How does a small protein take hold of a surface where oily side chains sit among charges of both signs? Covering a tyrosine or a leucine releases water and is usually favorable, but covering a glutamate or an arginine is costly unless it gets a partner. That is the problem posed by our target, a gamma-glutamylcyclotransferase AIG2-like domain-containing protein from Verrucomicrobiota.

Here is the target: MNDELKTRVFVYGTLKPGGRYHEKFCGGFNFQFQPAKVRGQLFDFPHLNYPGATEVQNNWIQGMLLLFAEPPSQVLPALDELEGFSPDREPQLNEYYRKEVPVYDQDSEKSIGQGWCYFMNQERICKDGGIPISAGSWEEGEPA

And here is our starting design, a helical minibinder of 83 residues: MSELLERYKRLFEEVYRRHFPDLAYILDEMLELFEEFMEADIDEIEEEIEERFPDLSVSQVRRIAHFYESMKRYYEEAKRELQ

Folding the sequences together gives this model.
């Protein structure tokens, strides 16, 4: 059985090119990136200086689609570790979960395929005091 | 410790208890390190926490380190406003 020859990850926070964790968790791979967006609602956490998101379909999250040459089994484990996700852990113990979702070209809004995206459930958003970012774009160090 | 920094240490404790209940068992050490970490960069904070608490996950270390960095930013802004 062939593994996936390409892994697609949509990032909207500290994993974006130039973000705090980008080089540490992505820099060892062969990948391309392009501006993109997914459906969802973005949140800032004043005490954490990194964002979260929910899967709601009534807004957009702006970010970057990372297109890795390597298969998911090589790319995703380290990203999961940063994001506090394990498929083997009780869901409520994870900080984020991940899901493959439609990814859209930022300008045309045409689908450009599926990509992995990390989300939070609404209970964690509320617990951590998330503030919605209606514009759908997050920048490191910017006030909400 | 200055009065302003003491105020922010108390705020740190209050916010920590609210947002990090799963990590409450290390709070006393986080308070002992507070003054040092308010002068450190985030990479130094992450390394020290990983060394002292090797059982913490990468995401848990990230959450604590980012909390110190946010608190430092708020403290420095408040300090500038008193000039």
């Amino acid at each position: 059985m062939n593994d996936e020859l390409k892994t697609r990850v949509f990032v909207y926070g500290t994993l974006k090119p130039g973000g705090r964790y980008h080089e540490k968790f992505c820099g060892g791979f062969n990948f391309q990136f392009q501006p993109a967006k997914v459906r969802g609602q973005l949140f800032d956490f004043p005490h954490l200086n990194y964002p979260g998101a929910t899967e709601v379909q009534n807004n957009w999250i702006q970010g970057m689609l990372l297109l890795f040459a390597e298969p998911p089994s090589q790319v995703l484990p380290a990203l999961d570790e940063l994001e506090g996700f394990s498929p083997d852990r009780e869901p409520q113990l994870n900080e984020y979960y991940r899901k493959e979702v439609p990814v859209y070209d930022q300008d045309s809004e045409k689908s450009i395929g599926q990509g992995w995206c990390y989300f939070m459930n609404q209970e964690r958003i509320c617990k951590d005091g998330g503030i919605p970012i209606s514009a759908g774009s997050w920048e490191e160090g910017e006030p909400a | 410790m200055s009065e302003l920094l003491e105020r922010y240490k108390r705020l740190f404790e209050e916010v920590y208890r609210r947002h990090f209940p799963d990590l409450a068992y290390i709070l006393d050490e986080m308070l002992e390190l507070f003054e040092e970490f308010m002068e450190a960069d985030i990479d130094e904070i992450e390394e020290e926490i990983e060394e002292r608490f090797p059982d913490l996950s990468v995401s848990q270390v990230r959450r604590i380190a980012h909390f110190y960095e946010s608190m430092k930013r708020y403290y420095e802004e408040a300090k500038r406003e008193l000039q």

Every structure and every effect on binding that I describe is a computed prediction, not a measurement.

The binder meets the target mainly through its fourth helix, where Val58, Arg62 and Arg63 face the target's acidic side, around Glu81, Glu83 and Glu95. Further along, the binder's His66 lies among the target's Tyr21, Leu48 and Tyr50. The binder's first helix reaches the target's His47, and its third reaches the target's Arg20 and Tyr21. At each step, we mutate the best design so far and compare the result with it.

## Step 1: P21Q and R62L

When P21Q and R62L are introduced into the starting design, predicted binding declines sharply. The binder's Pro21, in a loop, only grazes the target's Lys127. Its Arg62, however, lies against the target's Tyr21, Tyr50 and Leu82, hydrogen-bonds to the Leu82 backbone, and forms salt bridges with Glu83 and Glu95. Leucine cannot supply those polar interactions, and the variant has no reliable placement on the target. I suspect R62L, though this step cannot separate the mutations.

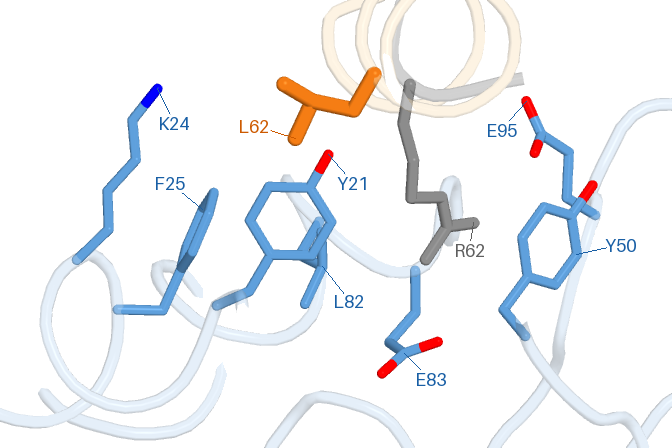
R62L near the target's Tyr21, Leu82, Glu83 and Glu95, with the old side chain gray, the new one orange and target residues blue. Dashes in these pictures mark polar contacts in a single prediction; only those that persist from model to model count as bonds in the text.

## Step 2: F20K

The F20K variant is expected to show much weaker binding than the best design so far. Phe20, in a binder loop, merely brushes the target's Leu48, yet with lysine there the binding arrangement becomes uncertain. So light a contact does not explain the loss. Perhaps the ring supports the binder's own fold.

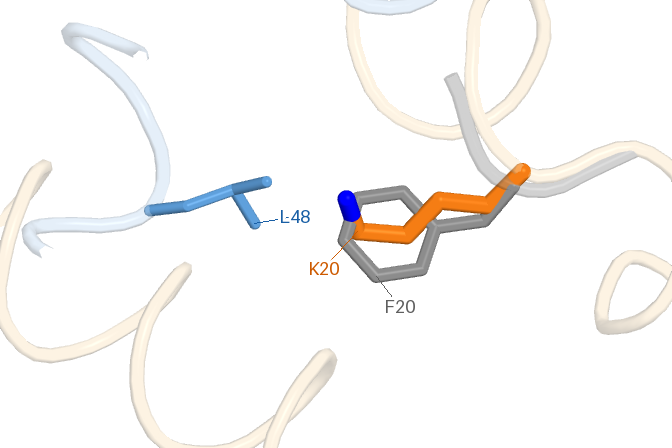
F20K beside the target's Leu48, with the variant laid onto the earlier design's pose.

## Step 3: H19K and R63E

In the prediction, the variant with H19K and R63E looks like a far worse binder. His19, on the binder's first helix, rests against the target's His47 and Asp128 and hydrogen-bonds to the Lys127 backbone. The binder's Arg63 pairs with the target's Glu95 and Asp128, although the target's positive Arg124 is also close. No convincing complex emerges after the changes. A glutamate facing those acids would plausibly be repelled, but losing the histidine may matter too.

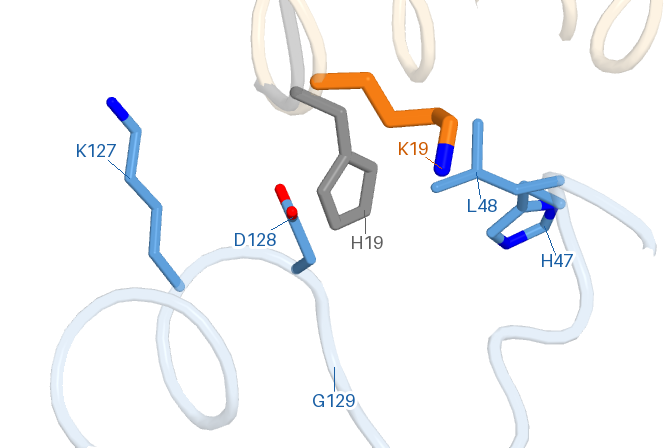
H19K superimposed on the earlier pose, near the target's His47, Lys127 and Asp128.

## Step 4: F20L and R73E

Together, F20L and R73E appear to impair modelled binding. The binder's Phe20 skims the target's Leu48, while its Arg73, on the fourth helix, skims Pro46, Asn49 and Gly141. Neither replacement keeps a steady contact. Elsewhere, the binder's His19 stops resting against the target's Asp128, and its Tyr74 loses a hydrogen bond to the target's Pro46 backbone. Either mutation could be responsible.

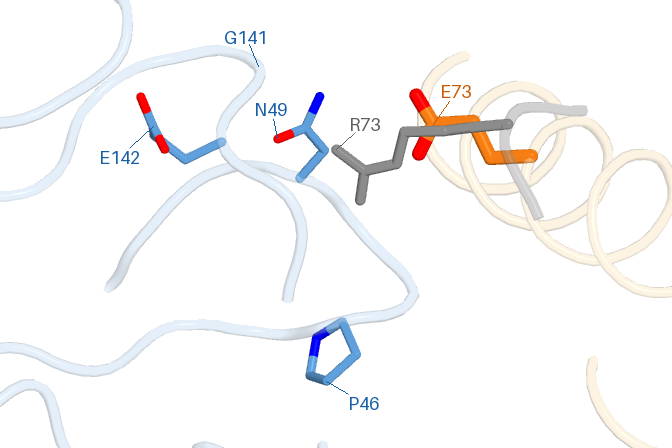
R73E with the target's Pro46, Asn49, Gly141 and Glu142.

## Step 5: F67A

In the F67A variant, the binder's predicted hold on the target is weaker. Phe67, on the fourth helix, leans on the target's His47, whereas alanine hardly reaches His47 or Leu48. The binder's His19 and Arg63 pick up contacts, but its Arg62 loses the target's Tyr50 and Glu83, and its His66 no longer nestles against Leu48. Removing the ring seems to unsettle packing along the helix.

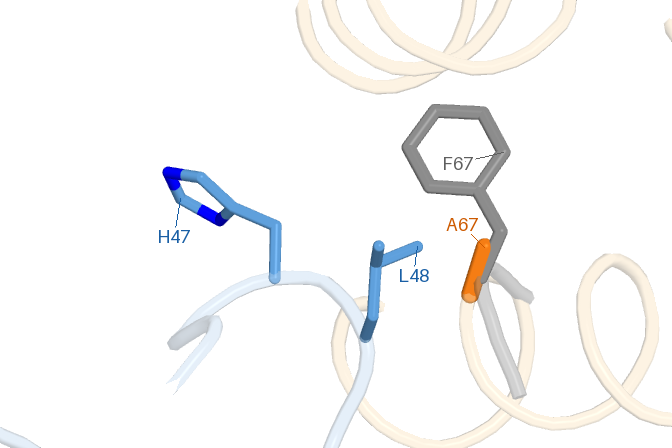
F67A opposite the target's His47 and Leu48.

## Step 6: S59Y

When S59Y goes into the best design so far, computed binding falls steeply. Ser59, on the binder's fourth helix, sits at the edge of contact with the target's Glu81 through Gly84 and with Glu95. The tyrosine variant cannot be placed with confidence. My inference is that the helix passes too close here to accommodate a large ring.

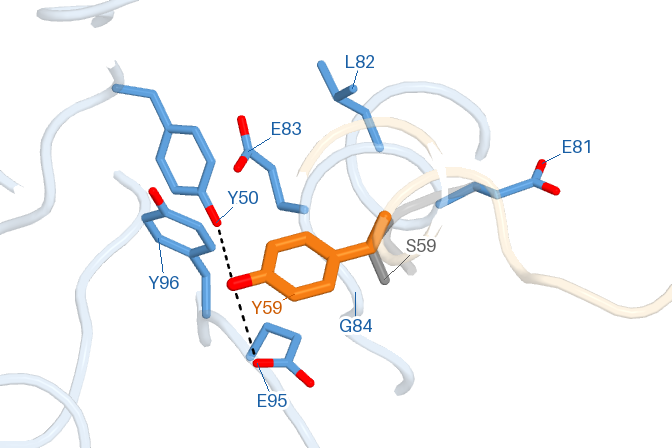
S59Y beside the target's Glu81 through Gly84 and Glu95.

## Step 7: V58I

The V58I variant is expected to bind on a par with the best design so far. The binder's Val58 sits against the target's Glu81 and Leu82. Isoleucine, a carbon larger, keeps those contacts and also reaches the target's Phe25. There seems to be room for it but no clear reward, so valine stays.

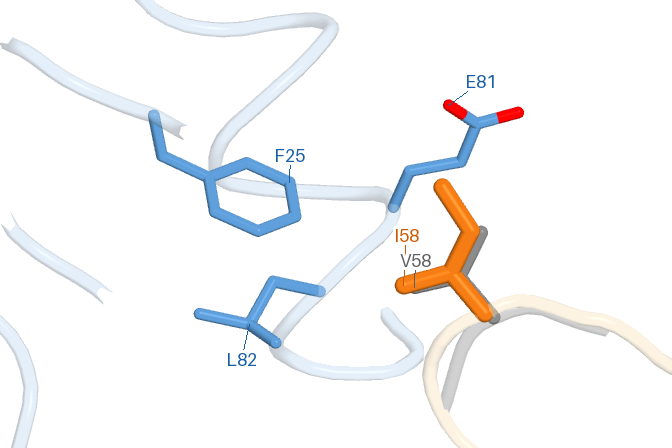
V58I with the target's Phe25, Glu81 and Leu82.

## Step 8: H19R and V58L

With H19R and V58L, the modelled design looks like a much poorer binder. Beforehand, the binder's His19 meets the target's His47, Lys127 and Asp128, and its Val58 meets Glu81 and Leu82. Afterwards, there is no trustworthy arrangement to inspect. As in step 3, a long positive side chain replaces the histidine, which is suggestive, but leucine's different branching could also be at fault.

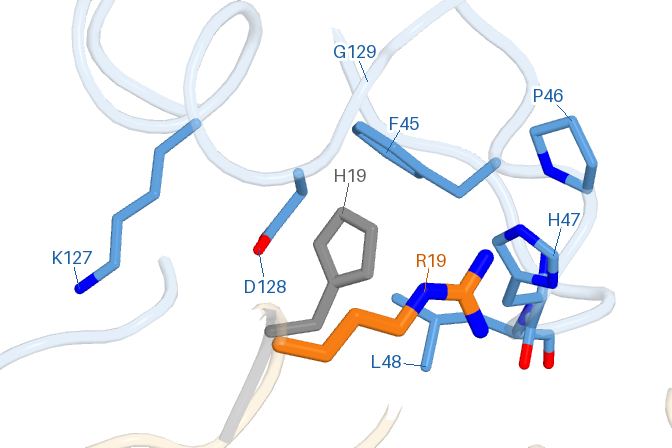
H19R overlaid on the earlier pose, among the target's His47, Leu48, Lys127 and Asp128.

## Step 9: R63Y and E69L

R63Y with E69L appears to impair predicted binding severely. Both remove a charge from the fourth helix: Arg63 pairs with the target's Glu95 and Asp128, and Glu69 with the target's Arg20. Neutral replacements cannot make those salt bridges, and the binder's position becomes doubtful. From this pair alone, we cannot apportion the loss.

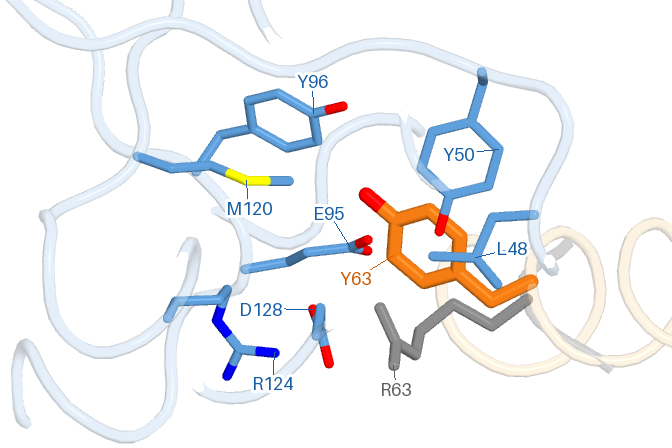
R63Y laid onto the earlier pose, near the target's Tyr50, Glu95, Arg124 and Asp128.

## Step 10: R62Q

In the R62Q variant, the computed hold on the target is far weaker. Glutamine is polar and could in principle hydrogen-bond to the target's Leu82 backbone, as arginine does. But it is shorter and has no charge to offer the target's Glu83 and Glu95, and no dependable complex results. Polarity alone is apparently insufficient here.

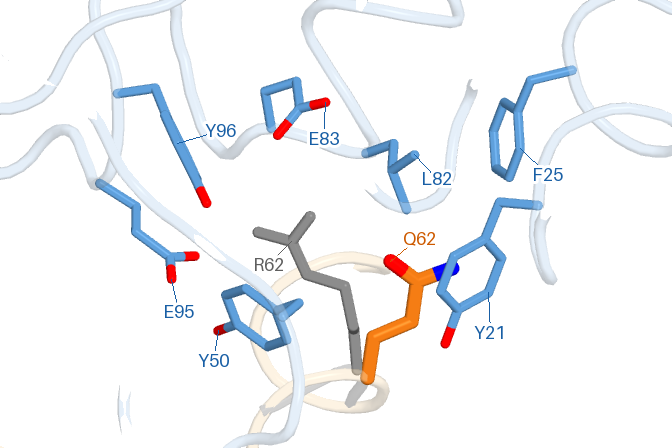
R62Q superimposed on the earlier pose, with the target's Tyr21, Leu82, Glu83 and Glu95.

## Step 11: R63Y

When R63Y is introduced by itself, predicted binding drops a long way. The binder's Glu69 is intact this time, and still the variant finds no well-defined seat. So this mutation is enough to produce a loss like that in step 9. The likely causes are the missing salt bridges to the target's Glu95 and Asp128, the bulk of a rigid ring, or both.

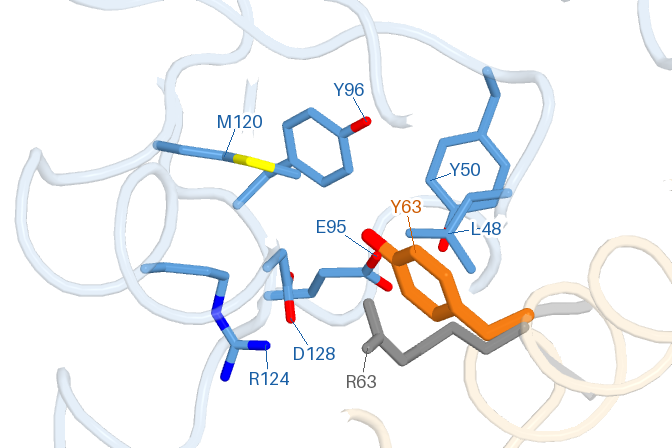
R63Y overlaid on the earlier pose, among the target's Leu48, Tyr50, Glu95 and Asp128.

## Step 12: S59G

We should expect the S59G variant to bind much more weakly than the best design so far. Serine's contacts with the target's Glu81 through Gly84 and Glu95 are faint, yet removing its side chain leaves the docking unresolved. Crowding cannot explain both this and the tyrosine result. Since glycine tends to destabilize helices, the position may need something small that still maintains the helix, perhaps with a hydroxyl.

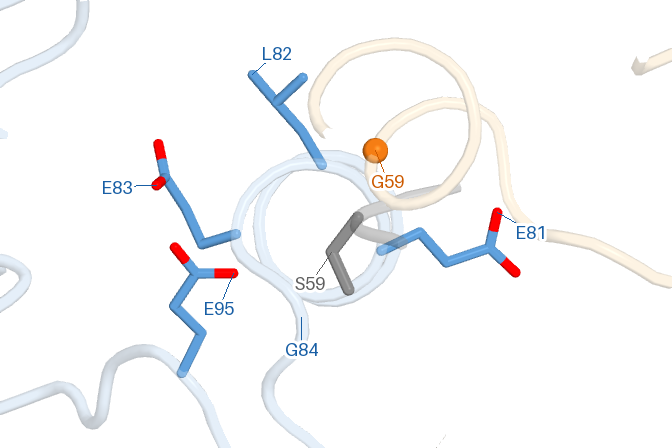
S59G next to the target's Glu81 through Gly84 and Glu95.

## Step 13: R62V

The R62V variant looks, in the model, like a far worse binder. Valine is short and uncharged, with no obvious way to reproduce arginine's reach across the target's Tyr21, Tyr50 and Leu82 to Glu83 and Glu95. As with leucine and glutamine, the binder cannot be reliably positioned. The common thread seems to be the loss of a long, positive side chain.

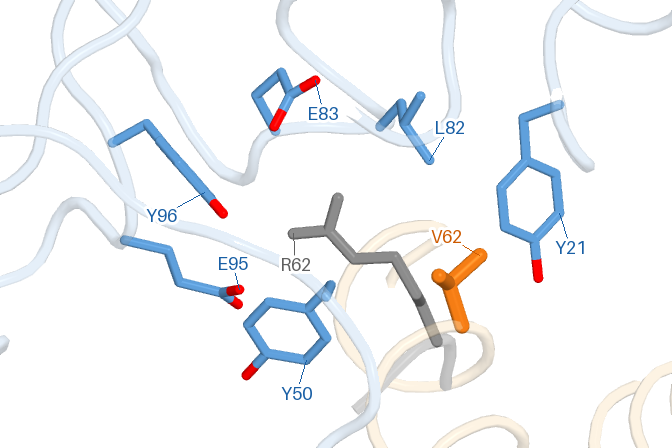
R62V among the target's Tyr21, Tyr50, Leu82, Glu83 and Glu95.

## Step 14: H66M

H66M appears to improve predicted binding. The binder's His66 lies against the target's Tyr21, Leu48 and Tyr50, with hydrogen bonds to Tyr21 and the Leu48 backbone. Methionine gives up those bonds, stays against Tyr21 and reaches the target's Arg20, Asn49 and Glu140, while its backbone hydrogen-bonds to Asn49. A flexible, nonpolar chain may follow this surface better than a rigid ring.

Other contacts shift too. The binder's Glu46 gains a salt bridge to the target's Lys24, and its His19 and Arg63 settle against Leu48 and Tyr50, respectively. Meanwhile, its Arg62 loses the target's Tyr50 and Glu83, and its Tyr74 loses the bond to Pro46. We carry H66M forward, and this variant replaces the starting design as the best so far.

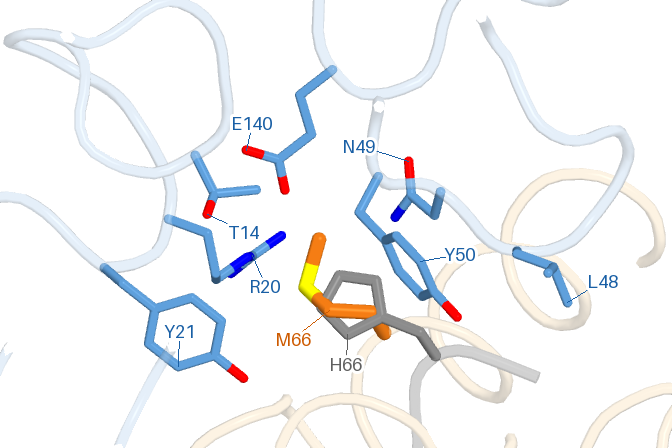
H66M with the target's Arg20, Tyr21, Leu48, Asn49, Tyr50 and Glu140.

## Step 15: R62K

In the R62K variant, the binder's modelled hold is stronger. Lysine preserves arginine's contact with the target's Tyr21 and Leu82, including the hydrogen bond to the Leu82 backbone, but the salt bridge moves from the target's Glu95 to Glu83. Unlike the earlier replacements, it is both long and positive, and its compact tip may suit the interface as rearranged around the binder's Met66. We keep R62K alongside H66M.

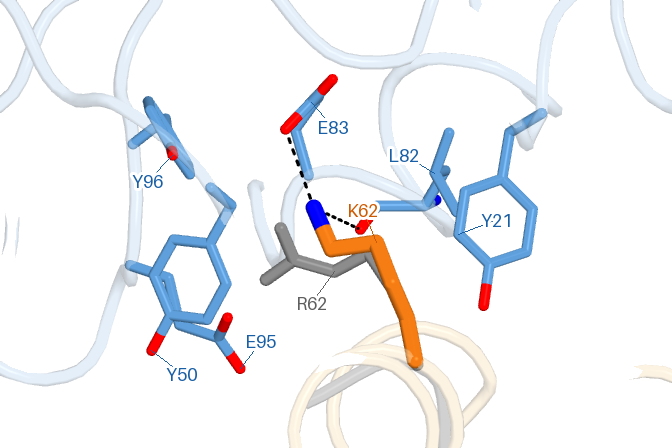
R62K near the target's Tyr21, Leu82, Glu83 and Glu95.

## Step 16: R73K

When R73K is added to the best design so far, computed binding declines. The binder's Arg73 now rests on the target's Gly141. Lysine does too, adding a hydrogen bond to that residue's backbone, and the binder's Met71 comes against the target's His47. However, the binder's Met66 loses its backbone bond to the target's Asn49, which may outweigh the gains. Arginine stays.

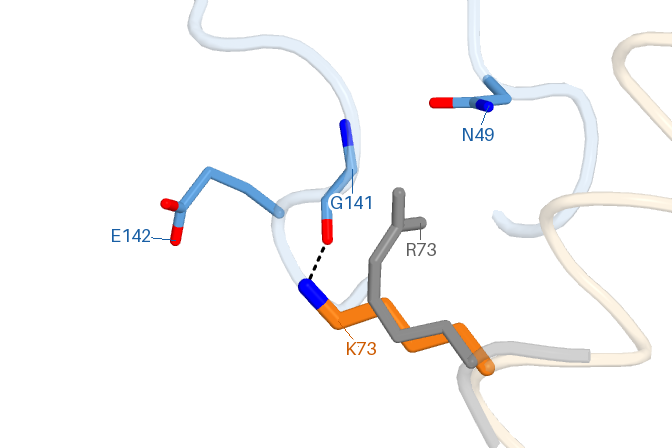
R73K beside the target's Asn49, Gly141 and Glu142.

## Step 17: I42V

The I42V variant is predicted to show weaker binding than the best design so far. Ile42, on the binder's third helix, lies against the target's Arg20, and so does valine, so the contacts do not explain the difference. Possibly the smaller side chain covers less of the arginine's hydrocarbon stem. We retain isoleucine.

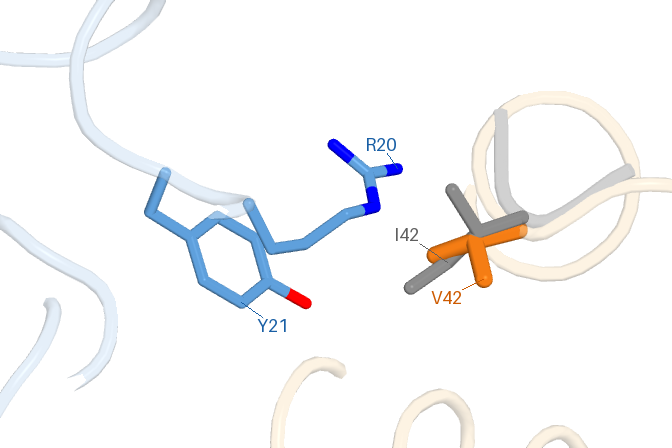
I42V with the target's Arg20 and Tyr21.

## Step 18: A65V and M71I

The variant with A65V and M71I looks like a better binder in the prediction. Both sit on the fourth helix. Ala65 grazes the target's Tyr21, and valine grazes Arg20 as well. Met71 brushes the target's His47, whereas isoleucine makes no lasting contact. Nearby, the binder's Met66 gains the target's Thr14, its Ser70 shifts its packing from His47 to Asn49, and its Glu69 approaches the like-charged Glu140. The benefit may come from subtly reseating the helix, and neither mutation can take the credit alone. Both go forward.

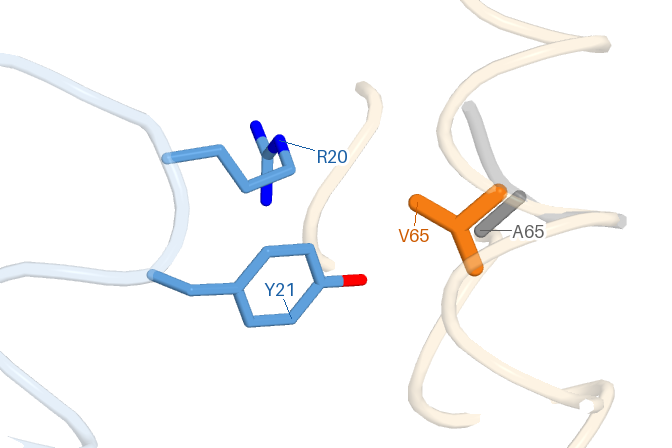
A65V opposite the target's Arg20 and Tyr21.

## Step 19: K62N

K62N appears to impair computed binding greatly. Asparagine still meets the target's Tyr21, but loses lysine's contacts with Leu82 and its salt bridge to Glu83. The binder's Glu46, Val58 and Ser59 also lose interactions with the target's Tyr21, Phe25 and Glu81, respectively. New contacts from its Val65 to the target's Arg20, and from its Phe67 to Leu48, do not compensate. Again length and charge seem necessary, and lysine stays.

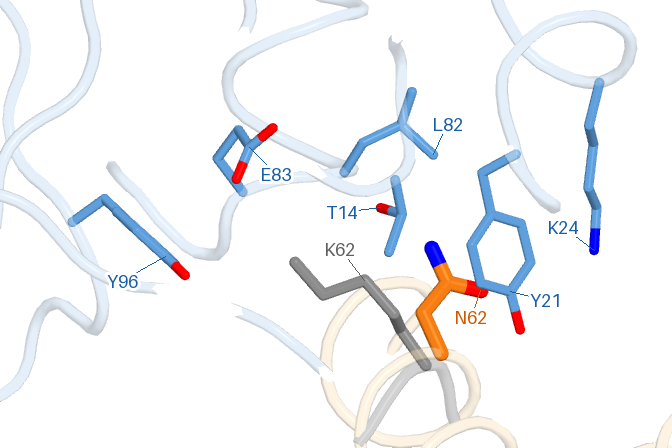
K62N among the target's Tyr21, Lys24, Leu82 and Glu83.

## What this target asks for

The best design overall comes from step 18. It carries R62K, A65V, H66M and M71I, has a confidently modelled interface, and is predicted to bind far better than the start.

Here is its sequence: MSELLERYKRLFEEVYRRHFPDLAYILDEMLELFEEFMEADIDEIEEEIEERFPDLSVSQVKRIVMFYESIKRYYEEAKRELQ

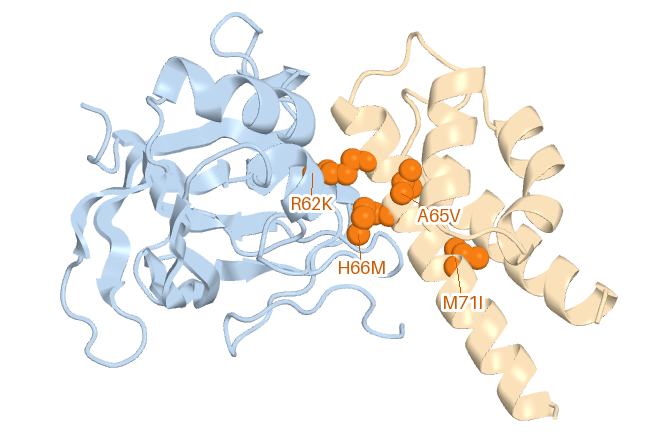
The whole final complex, with the target pale blue, the binder pale orange and side chains that differ from the start as orange spheres.

The predictions favor a helix that presents long, positive side chains to the target's acids. Lysine at binder position 62 pairs with the target's Glu83, and arginine at 63 with Glu95, while each also lies against a target tyrosine. Beside them, the models accept valine or isoleucine at 58 and prefer serine at 59, which in the final complex hydrogen-bonds to the target's Glu95 and, backbone to backbone, to Glu81.

Further along, they favor nonpolar coverage: flexible methionine at 66 across the target's Tyr21 and Asn49, phenylalanine at 67 against His47, and isoleucine at 42 against Arg20. Phenylalanine at 20 and arginine at 73 are worth keeping despite their modest contacts. Valine at 65 and isoleucine at 71 are supported only as a pair, and the case for histidine at 19 also rests on paired mutations.

What the predictions disfavor is a shorter, neutral residue at 62, trading away the arginine at 63, either a bulky ring or glycine at 59, lysine at 20 or 73, and trimming the nonpolar side chains at 42 and 67.